Scientist: What surface does this binder cover on its target, the EIIB type-1 domain of the glucose-specific PTS EIIBCA component from Corynebacterium glutamicum?

The target sequence is: MASKLTTTSQHILENLGGPDNITSMTHCATRLRFQVKDQSIVDQQEIDSDPSVLGVVPQGSTGMQVVMGGSVANYYQEILKLDGMKHFA

The starting 69-residue minibinder is: SEAEETAIIRAILEEMIREGNVRKLLGLFAAMKASGSKRVRRIGQAAVTIFPELEDEPEYRKLIEEQLQ

Predicted structure:
Amino acid sequence: MASKLTTTSQHILENLGGPDNITSMTHCATRLRFQVKDQSIVDQQEIDSDPSVLGVVPQGSTGMQVVMGGSVANYYQEILKLDGMKHFA
Amino acid sequence: SEAEETAIIRAILEEMIREGNVRKLLGLFAAMKASGSKRVRRIGQAAVTIFPELEDEPEYRKLIEEQLQ
């Protein structure tokens, strides 16, 4: 069975519209910071429904921040391992 | 008013960051999100929305990073 870390990371990416919708990914101390091609296909409520996600905060017309808390670096690294995401490393 | 409530929440977040309580604060966000109380969940959501604004401010960013090191 997939770990909670892997499952939440897959869920976040899927509901951001998949790898083809992502133009950049970084993180701060508590947040994953995405730029996306089309913000309107992001399912913010579905991402926010995950117990590991503290909040989802859009920024400008293309930014999407996912607040993870102190474990954010683990989620960042896990997302980089997913299909279509390795080139952001 | 709504503006007054936002200002109070921001002031509480600022003080918790200054006191070295960021890890505790993140735990409170998780707990408030899971609350059975609709009012508590709404307050928690407001706090989680405001916190990124503080994290982007240079002095608070530095304090938060140091506390989560």

Colleague: It covers strands bearing leucine, valine and arginine side chains, along with neighboring loops and a bit of helix. All structures and binding outcomes here come from computation, not measurement. I mark target residues as such; the rest are the binder's.

Leu26 and Val48 lie against a hydrophobic patch around target Leu54. Glu55 and Asp56 pair with target Arg31, and Lys33 with target Asp48.

Scientist: If we change Ala30 to Met and Gln45 to Lys, does binding suffer?

Colleague: Yes, predicted binding suffers badly. Ala30 originally grazes target Leu54, and Gln45 target Asp48. The variant has no reliable bound arrangement, and neither change can be blamed separately.

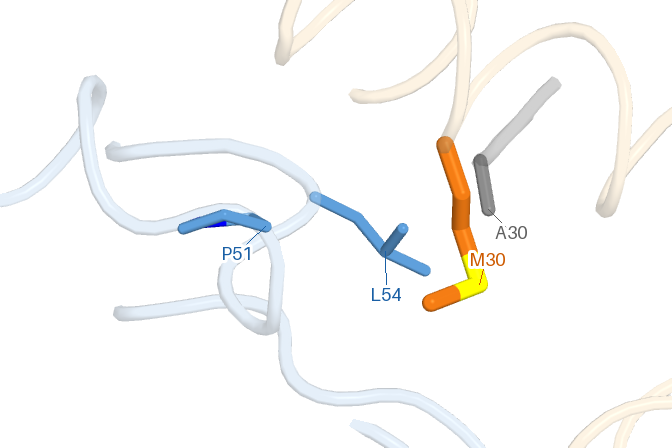
Ala30 to Met near target Pro51 and Leu54, with the old side chain gray, the new one orange and target residues blue. Throughout, dashed lines are the polar contacts of just the one model drawn; some don't hold up in repeat predictions, and the text doesn't count them.

Scientist: Where does Glu65 to Asn with Leu68 to Asn land relative to the baseline, our best design so far?

Colleague: Far below it, with no trustworthy predicted placement. In helix 4, Leu68 rests on target Ala29, which Glu65 only brushes. Losing that nonpolar contact may matter, though the changes aren't separated.

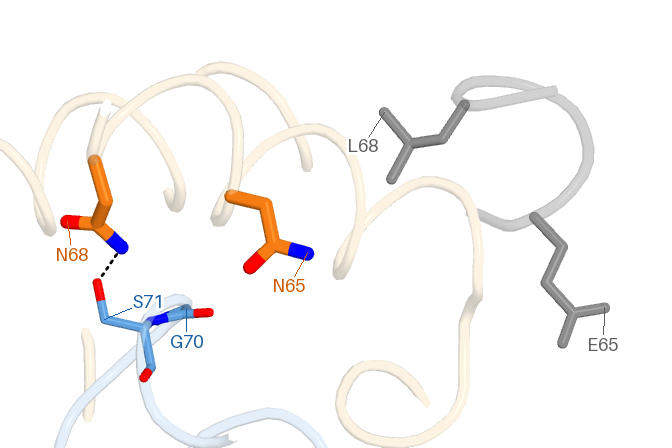
Leu68 to Asn and Glu65 to Asn, superimposed on the new pose, with target Gly70 and Ser71.

Scientist: Is Phe51 to Asn with Leu68 to Met a downgrade?

Colleague: Yes, a large predicted downgrade. Phe51 and Leu68 normally cover target Thr30 and Ala29, respectively. The variant's docking is uncertain, perhaps because it fits that loop less well.

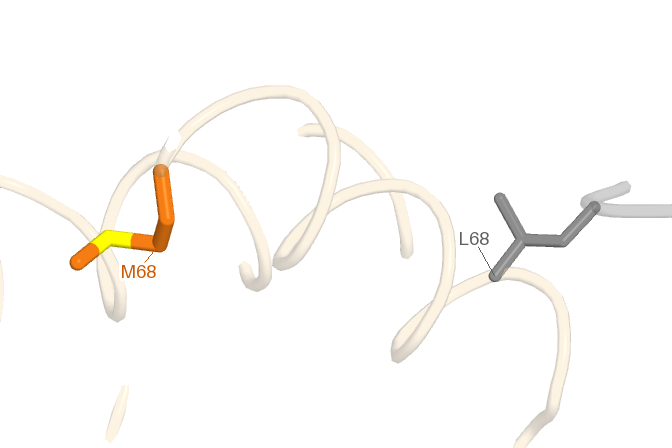
Leu68 to Met, with the old binder overlaid on the new pose.

Scientist: Would you keep or drop Ala30 to His?

Colleague: Drop it; modelled binding falls sharply. Histidine packs against target Pro51 and Leu54 and hydrogen-bonds to that proline's backbone. But despite further gains nearby, Leu26, Lys33 and Leu68 lose packing against target Thr30, Asp48 and Ala29, respectively. Extra bulk may shift the binder, which would also fit the methionine variant.

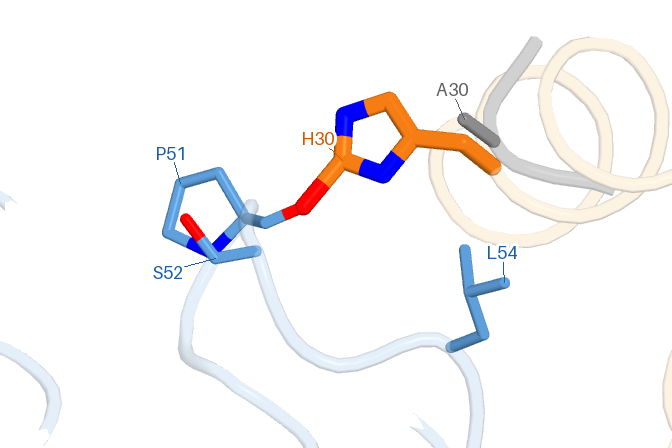
Ala30 to His beside target Pro51, Ser52 and Leu54.

Scientist: Is Tyr60 to Phe expected to keep, gain or lose binding?

Colleague: It is expected to gain, and becomes the baseline. Neither ring steadily touches the target, but Phe29 now meets target Leu54, and Glu55 target Cys28. Removing the hydroxyl may adjust how helix 4 settles against the rest of the binder.

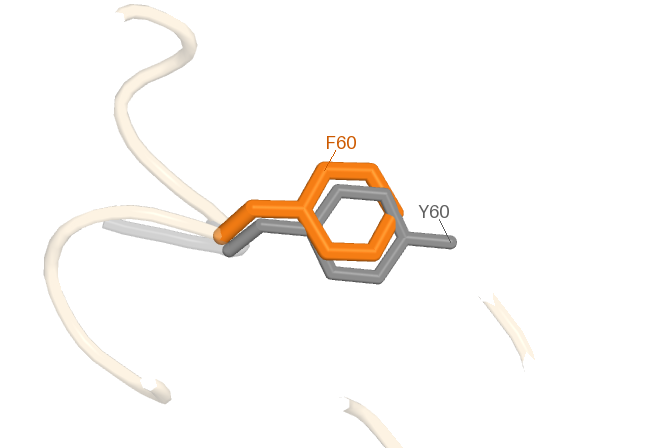
Tyr60 to Phe in the binder.

Scientist: What does Gly36 to Lys do to affinity?

Colleague: It raises predicted affinity, so Lys36 joins Phe60 in the baseline. This loop position has no lasting target contact before or after, so contacts don't explain the gain.

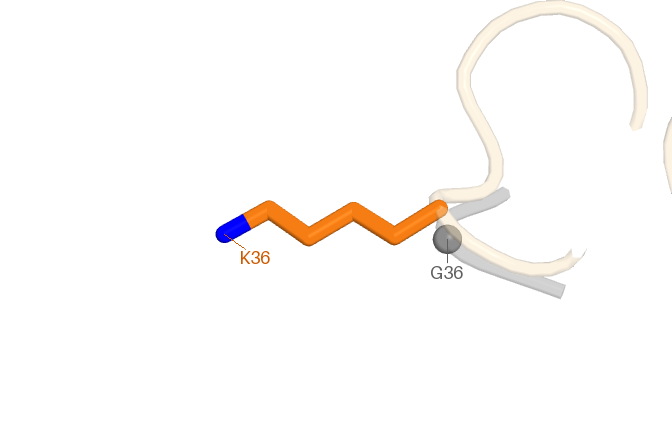
Gly36 to Lys in the binder.

Scientist: Would binding suffer with Lys33 to Asn and Thr49 to Ile?

Colleague: Yes, severely in the prediction, which finds no dependable pose. From helix 2, Lys33 hydrogen-bonds to the backbone of target Asp48, Asp50 and Val53, while Thr49 just skims target Val57. Asparagine is probably too short to bridge those carbonyls, although Ile49 may contribute.

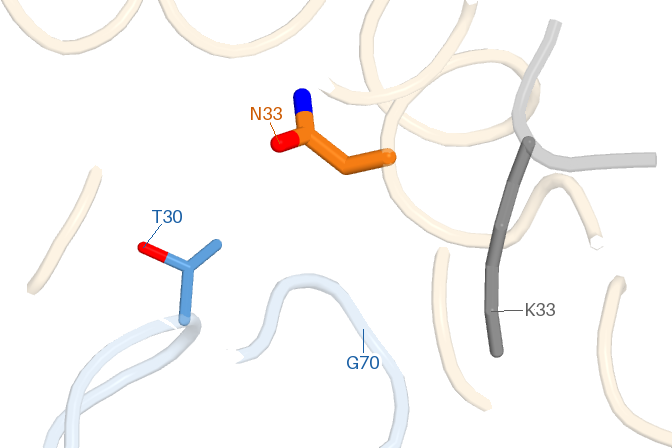
Lys33 to Asn, superimposed on the new pose, with target Thr30 and Gly70.

Scientist: Where does Ile8 to Glu land against the baseline?

Colleague: Far below, without a convincing modelled complex. Ile8, in helix 1, makes no steady target contact. A charge there might disturb the binder's own packing.

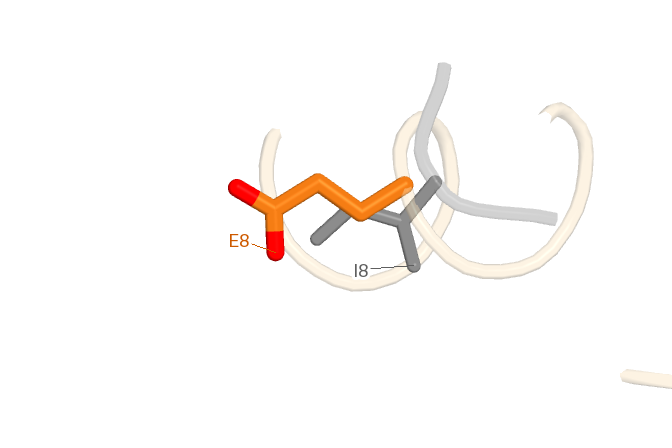
Ile8 to Glu, with the old binder overlaid on the new pose.

Scientist: Should Asp56 to Glu count as a downgrade?

Colleague: Yes, a large one in predicted binding. Asp56 forms a salt bridge to target Arg31; glutamate also reaches target Arg33. Other contacts appear too, but Pro52, Glu55 and Leu68 lose packing against target Val57, Arg31 and Ala29, respectively. The longer side chain may pair charges at the expense of overall fit.

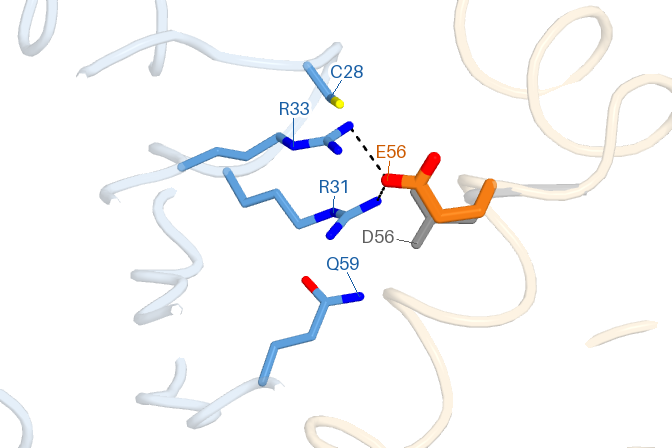
Asp56 to Glu with target Cys28, Arg31, Arg33 and Gln59.

Scientist: Would you keep Thr6 to Glu with Val48 to Ile?

Colleague: I would drop it; computed binding is far worse, and the placement unresolved. Thr6 has no stable target contact, whereas Val48 sits against target Gly55 and Val67. That strand surface may leave little room for another carbon, but Glu6 could also be responsible.

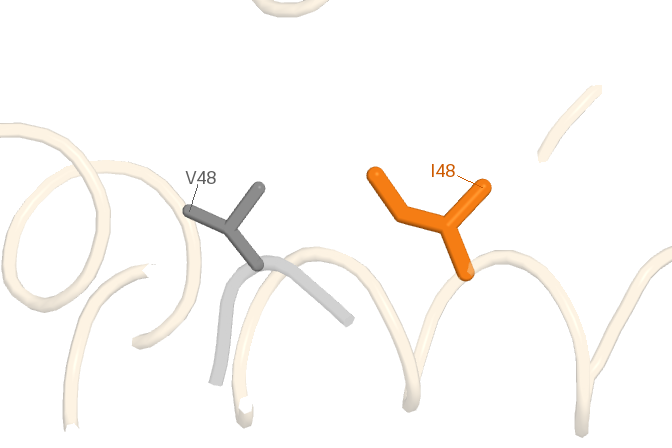
Val48 to Ile, with the old binder overlaid on the new pose.

Scientist: Should Lys33 to Ile with Val48 to Met keep, gain or lose binding?

Colleague: It is expected to lose heavily, with no clear way to dock. Isoleucine's side chain cannot donate lysine's hydrogen bonds, and methionine may crowd target Gly55 and Val67. Either could account for it.

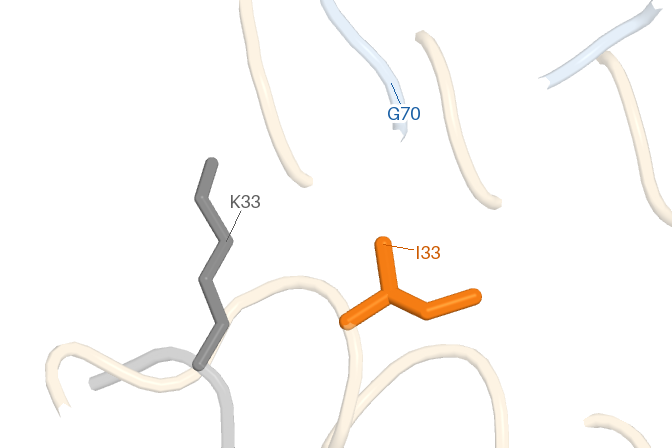
Lys33 to Ile, superimposed on the new pose, with target Gly70.

Scientist: What do Pro52 to Asn and Ile64 to Tyr do to affinity?

Colleague: Together they greatly lower predicted affinity. Position 52 stays against target Arg31 but loses target Val57, while position 64 still only grazes target Ala29 and Thr30. Leu26 and Phe29 also leave target Leu54, and Val48 leaves target Gly55, suggesting looser hydrophobic packing.

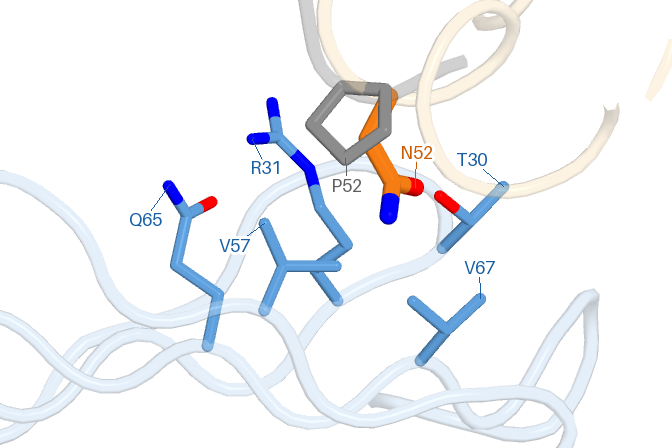
Pro52 to Asn with target Thr30, Arg31, Val57, Gln65 and Val67.

Scientist: If we change Phe51 to Gln and Leu68 to Phe, does binding suffer?

Colleague: Yes, modelled binding drops steeply, leaving no credible pose. A polar side chain replaces the ring on target Thr30, and a bulkier one replaces the leucine on target Ala29. Their effects can't be told apart.

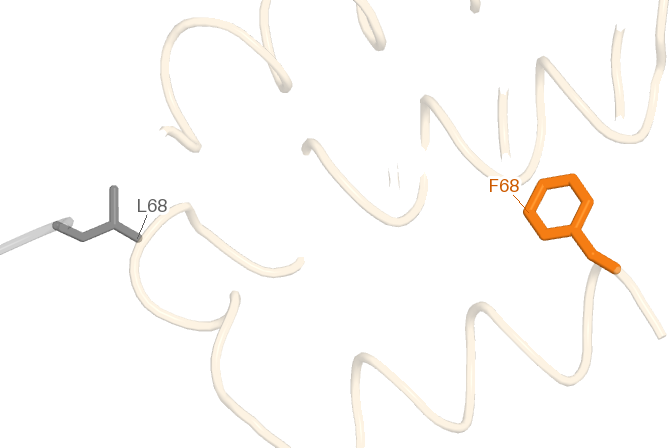
Leu68 to Phe, with the old binder overlaid on the new pose.

Scientist: Where does Glu57 to Ile land?

Colleague: Far below the baseline, with its predicted position in doubt. Glu57 occupies a loop and has no consistent target partner, so the interface contacts offer no explanation.

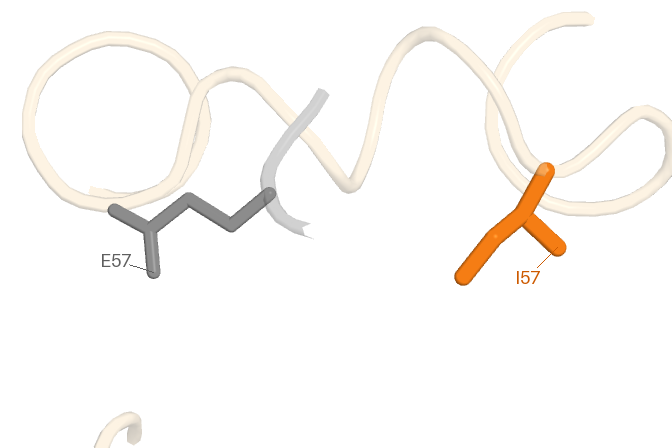
Glu57 to Ile, with the old binder overlaid on the new pose.

Scientist: Is Ala3 to Glu with Phe51 to Tyr a downgrade?

Colleague: Yes, a major predicted downgrade, without a well-defined complex. Ala3 has no steady hold on the target, while Phe51 leans on target Thr30. An added hydroxyl might fit poorly there, but this pair doesn't isolate it.

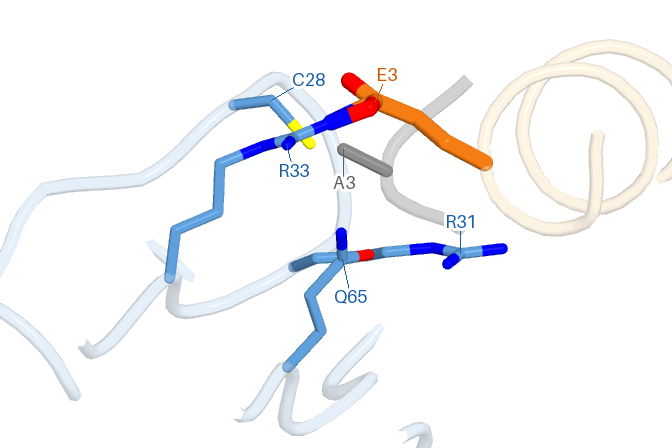
Ala3 to Glu, superimposed on the new pose, with target Cys28, Arg31, Arg33 and Gln65.

Scientist: Would you keep or drop Glu55 to Met?

Colleague: Drop it; expected binding is much weaker, and no reliable placement emerges. From helix 3, Glu55 hydrogen-bonds to the backbone of target Ala29 and Thr30 and to that threonine's side chain, and forms a salt bridge with target Arg31. Methionine has comparable reach but no carboxylate, which probably explains the loss.

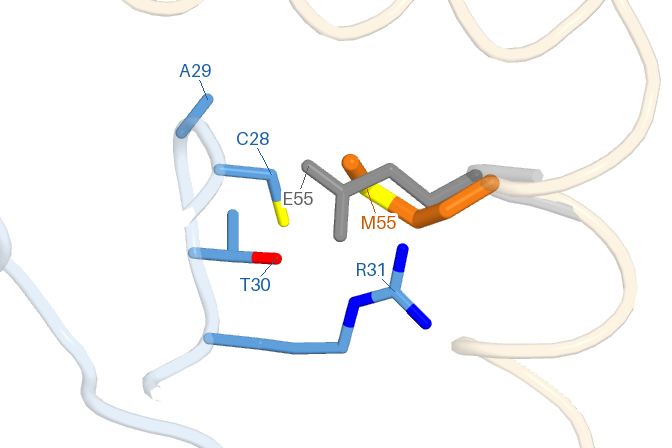
Glu55 to Met with target Cys28, Ala29, Thr30 and Arg31.

Scientist: Is Val40 to Ile likely to keep, gain or lose binding?

Colleague: It is predicted to lose a great deal, and its docking is uncertain. Val40, in helix 3, lacks a regular target contact, so the cause is unclear.

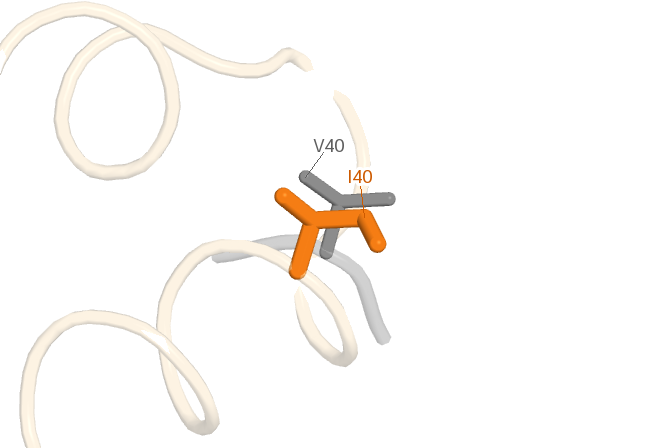
Val40 to Ile, with the old binder overlaid on the new pose.

Scientist: What does Thr6 to Lys together with Val40 to Ile do to affinity?

Colleague: It raises predicted affinity slightly, and both enter the baseline. Neither position steadily contacts the target before or after. Since Ile40 alone fares badly, Lys6 appears to compensate, though contacts don't show how, and its effect without Ile40 is unknown.

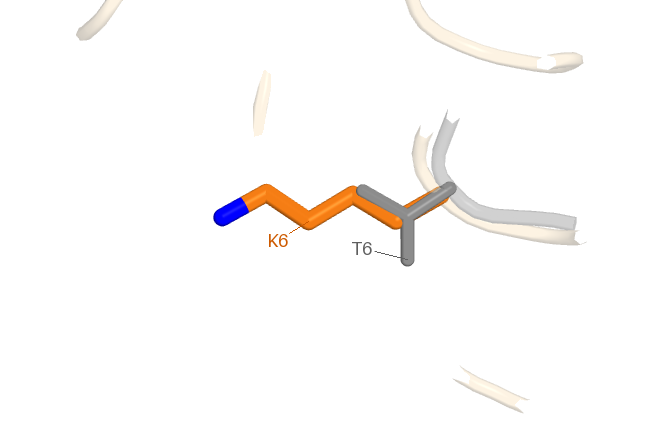
Thr6 to Lys in the binder.

Scientist: Would binding suffer with Leu68 to Ile?

Colleague: No, predicted binding holds about steady, and the baseline retains leucine. Isoleucine preserves the contact with target Ala29 and adds target Gly70, suggesting that a similarly sized aliphatic group serves as well.

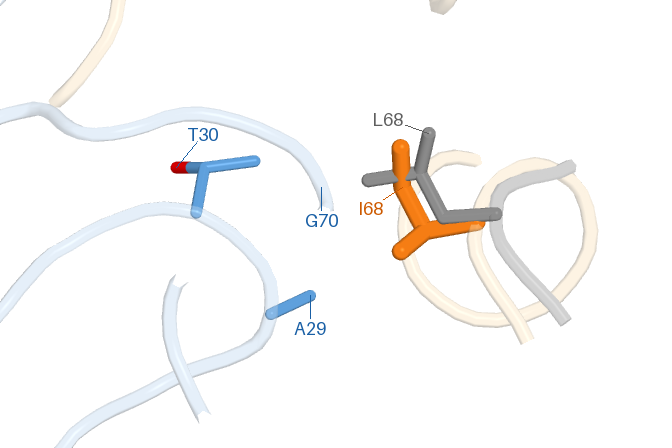
Leu68 to Ile with target Ala29, Thr30 and Gly70.

Scientist: Which design is best overall?

Colleague: The one carrying Tyr60 to Phe, Gly36 to Lys, Thr6 to Lys and Val40 to Ile. Its predicted binding is far better than the start's and its interface is confidently modelled, although none of those positions steadily touches the target.

Its sequence is: SEAEEKAIIRAILEEMIREGNVRKLLGLFAAMKASKSKRIRRIGQAAVTIFPELEDEPEFRKLIEEQLQ

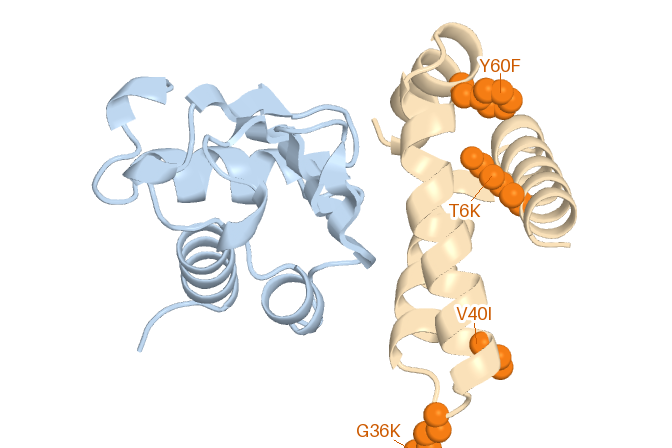
The final complex, with the target pale blue, the binder pale orange and side chains differing from the start as orange spheres.

Scientist: So what does this target want from a binder?

Colleague: The predictions favor close nonpolar packing flanked by well-placed polar groups. Leu26, Phe29 and Val48 cover target Leu54, with the compact Val48 also on target Gly55 and Val67, and Pro52 on target Val57 and Arg31. Phe51 covers target Thr30, and leucine or isoleucine at 68 covers target Ala29.

For polar contacts, they favor lysine at 33 to reach the backbone of target Asp48, Asp50 and Val53, glutamate at 55 for target Thr30 and Arg31, and the shorter aspartate at 56 for that same arginine.

Single changes argue against bulky histidine at 30, lengthening Asp56 or removing Glu55's carboxylate, and, away from the interface, against Glu8, Ile57, or Ile40 without Lys6. Replacing Lys33, Val48, Phe51 or Pro52 also looks risky, though that evidence comes only from paired changes. Overall, the predictions favor preserving these contact side chains while cautiously tuning the scaffold behind them.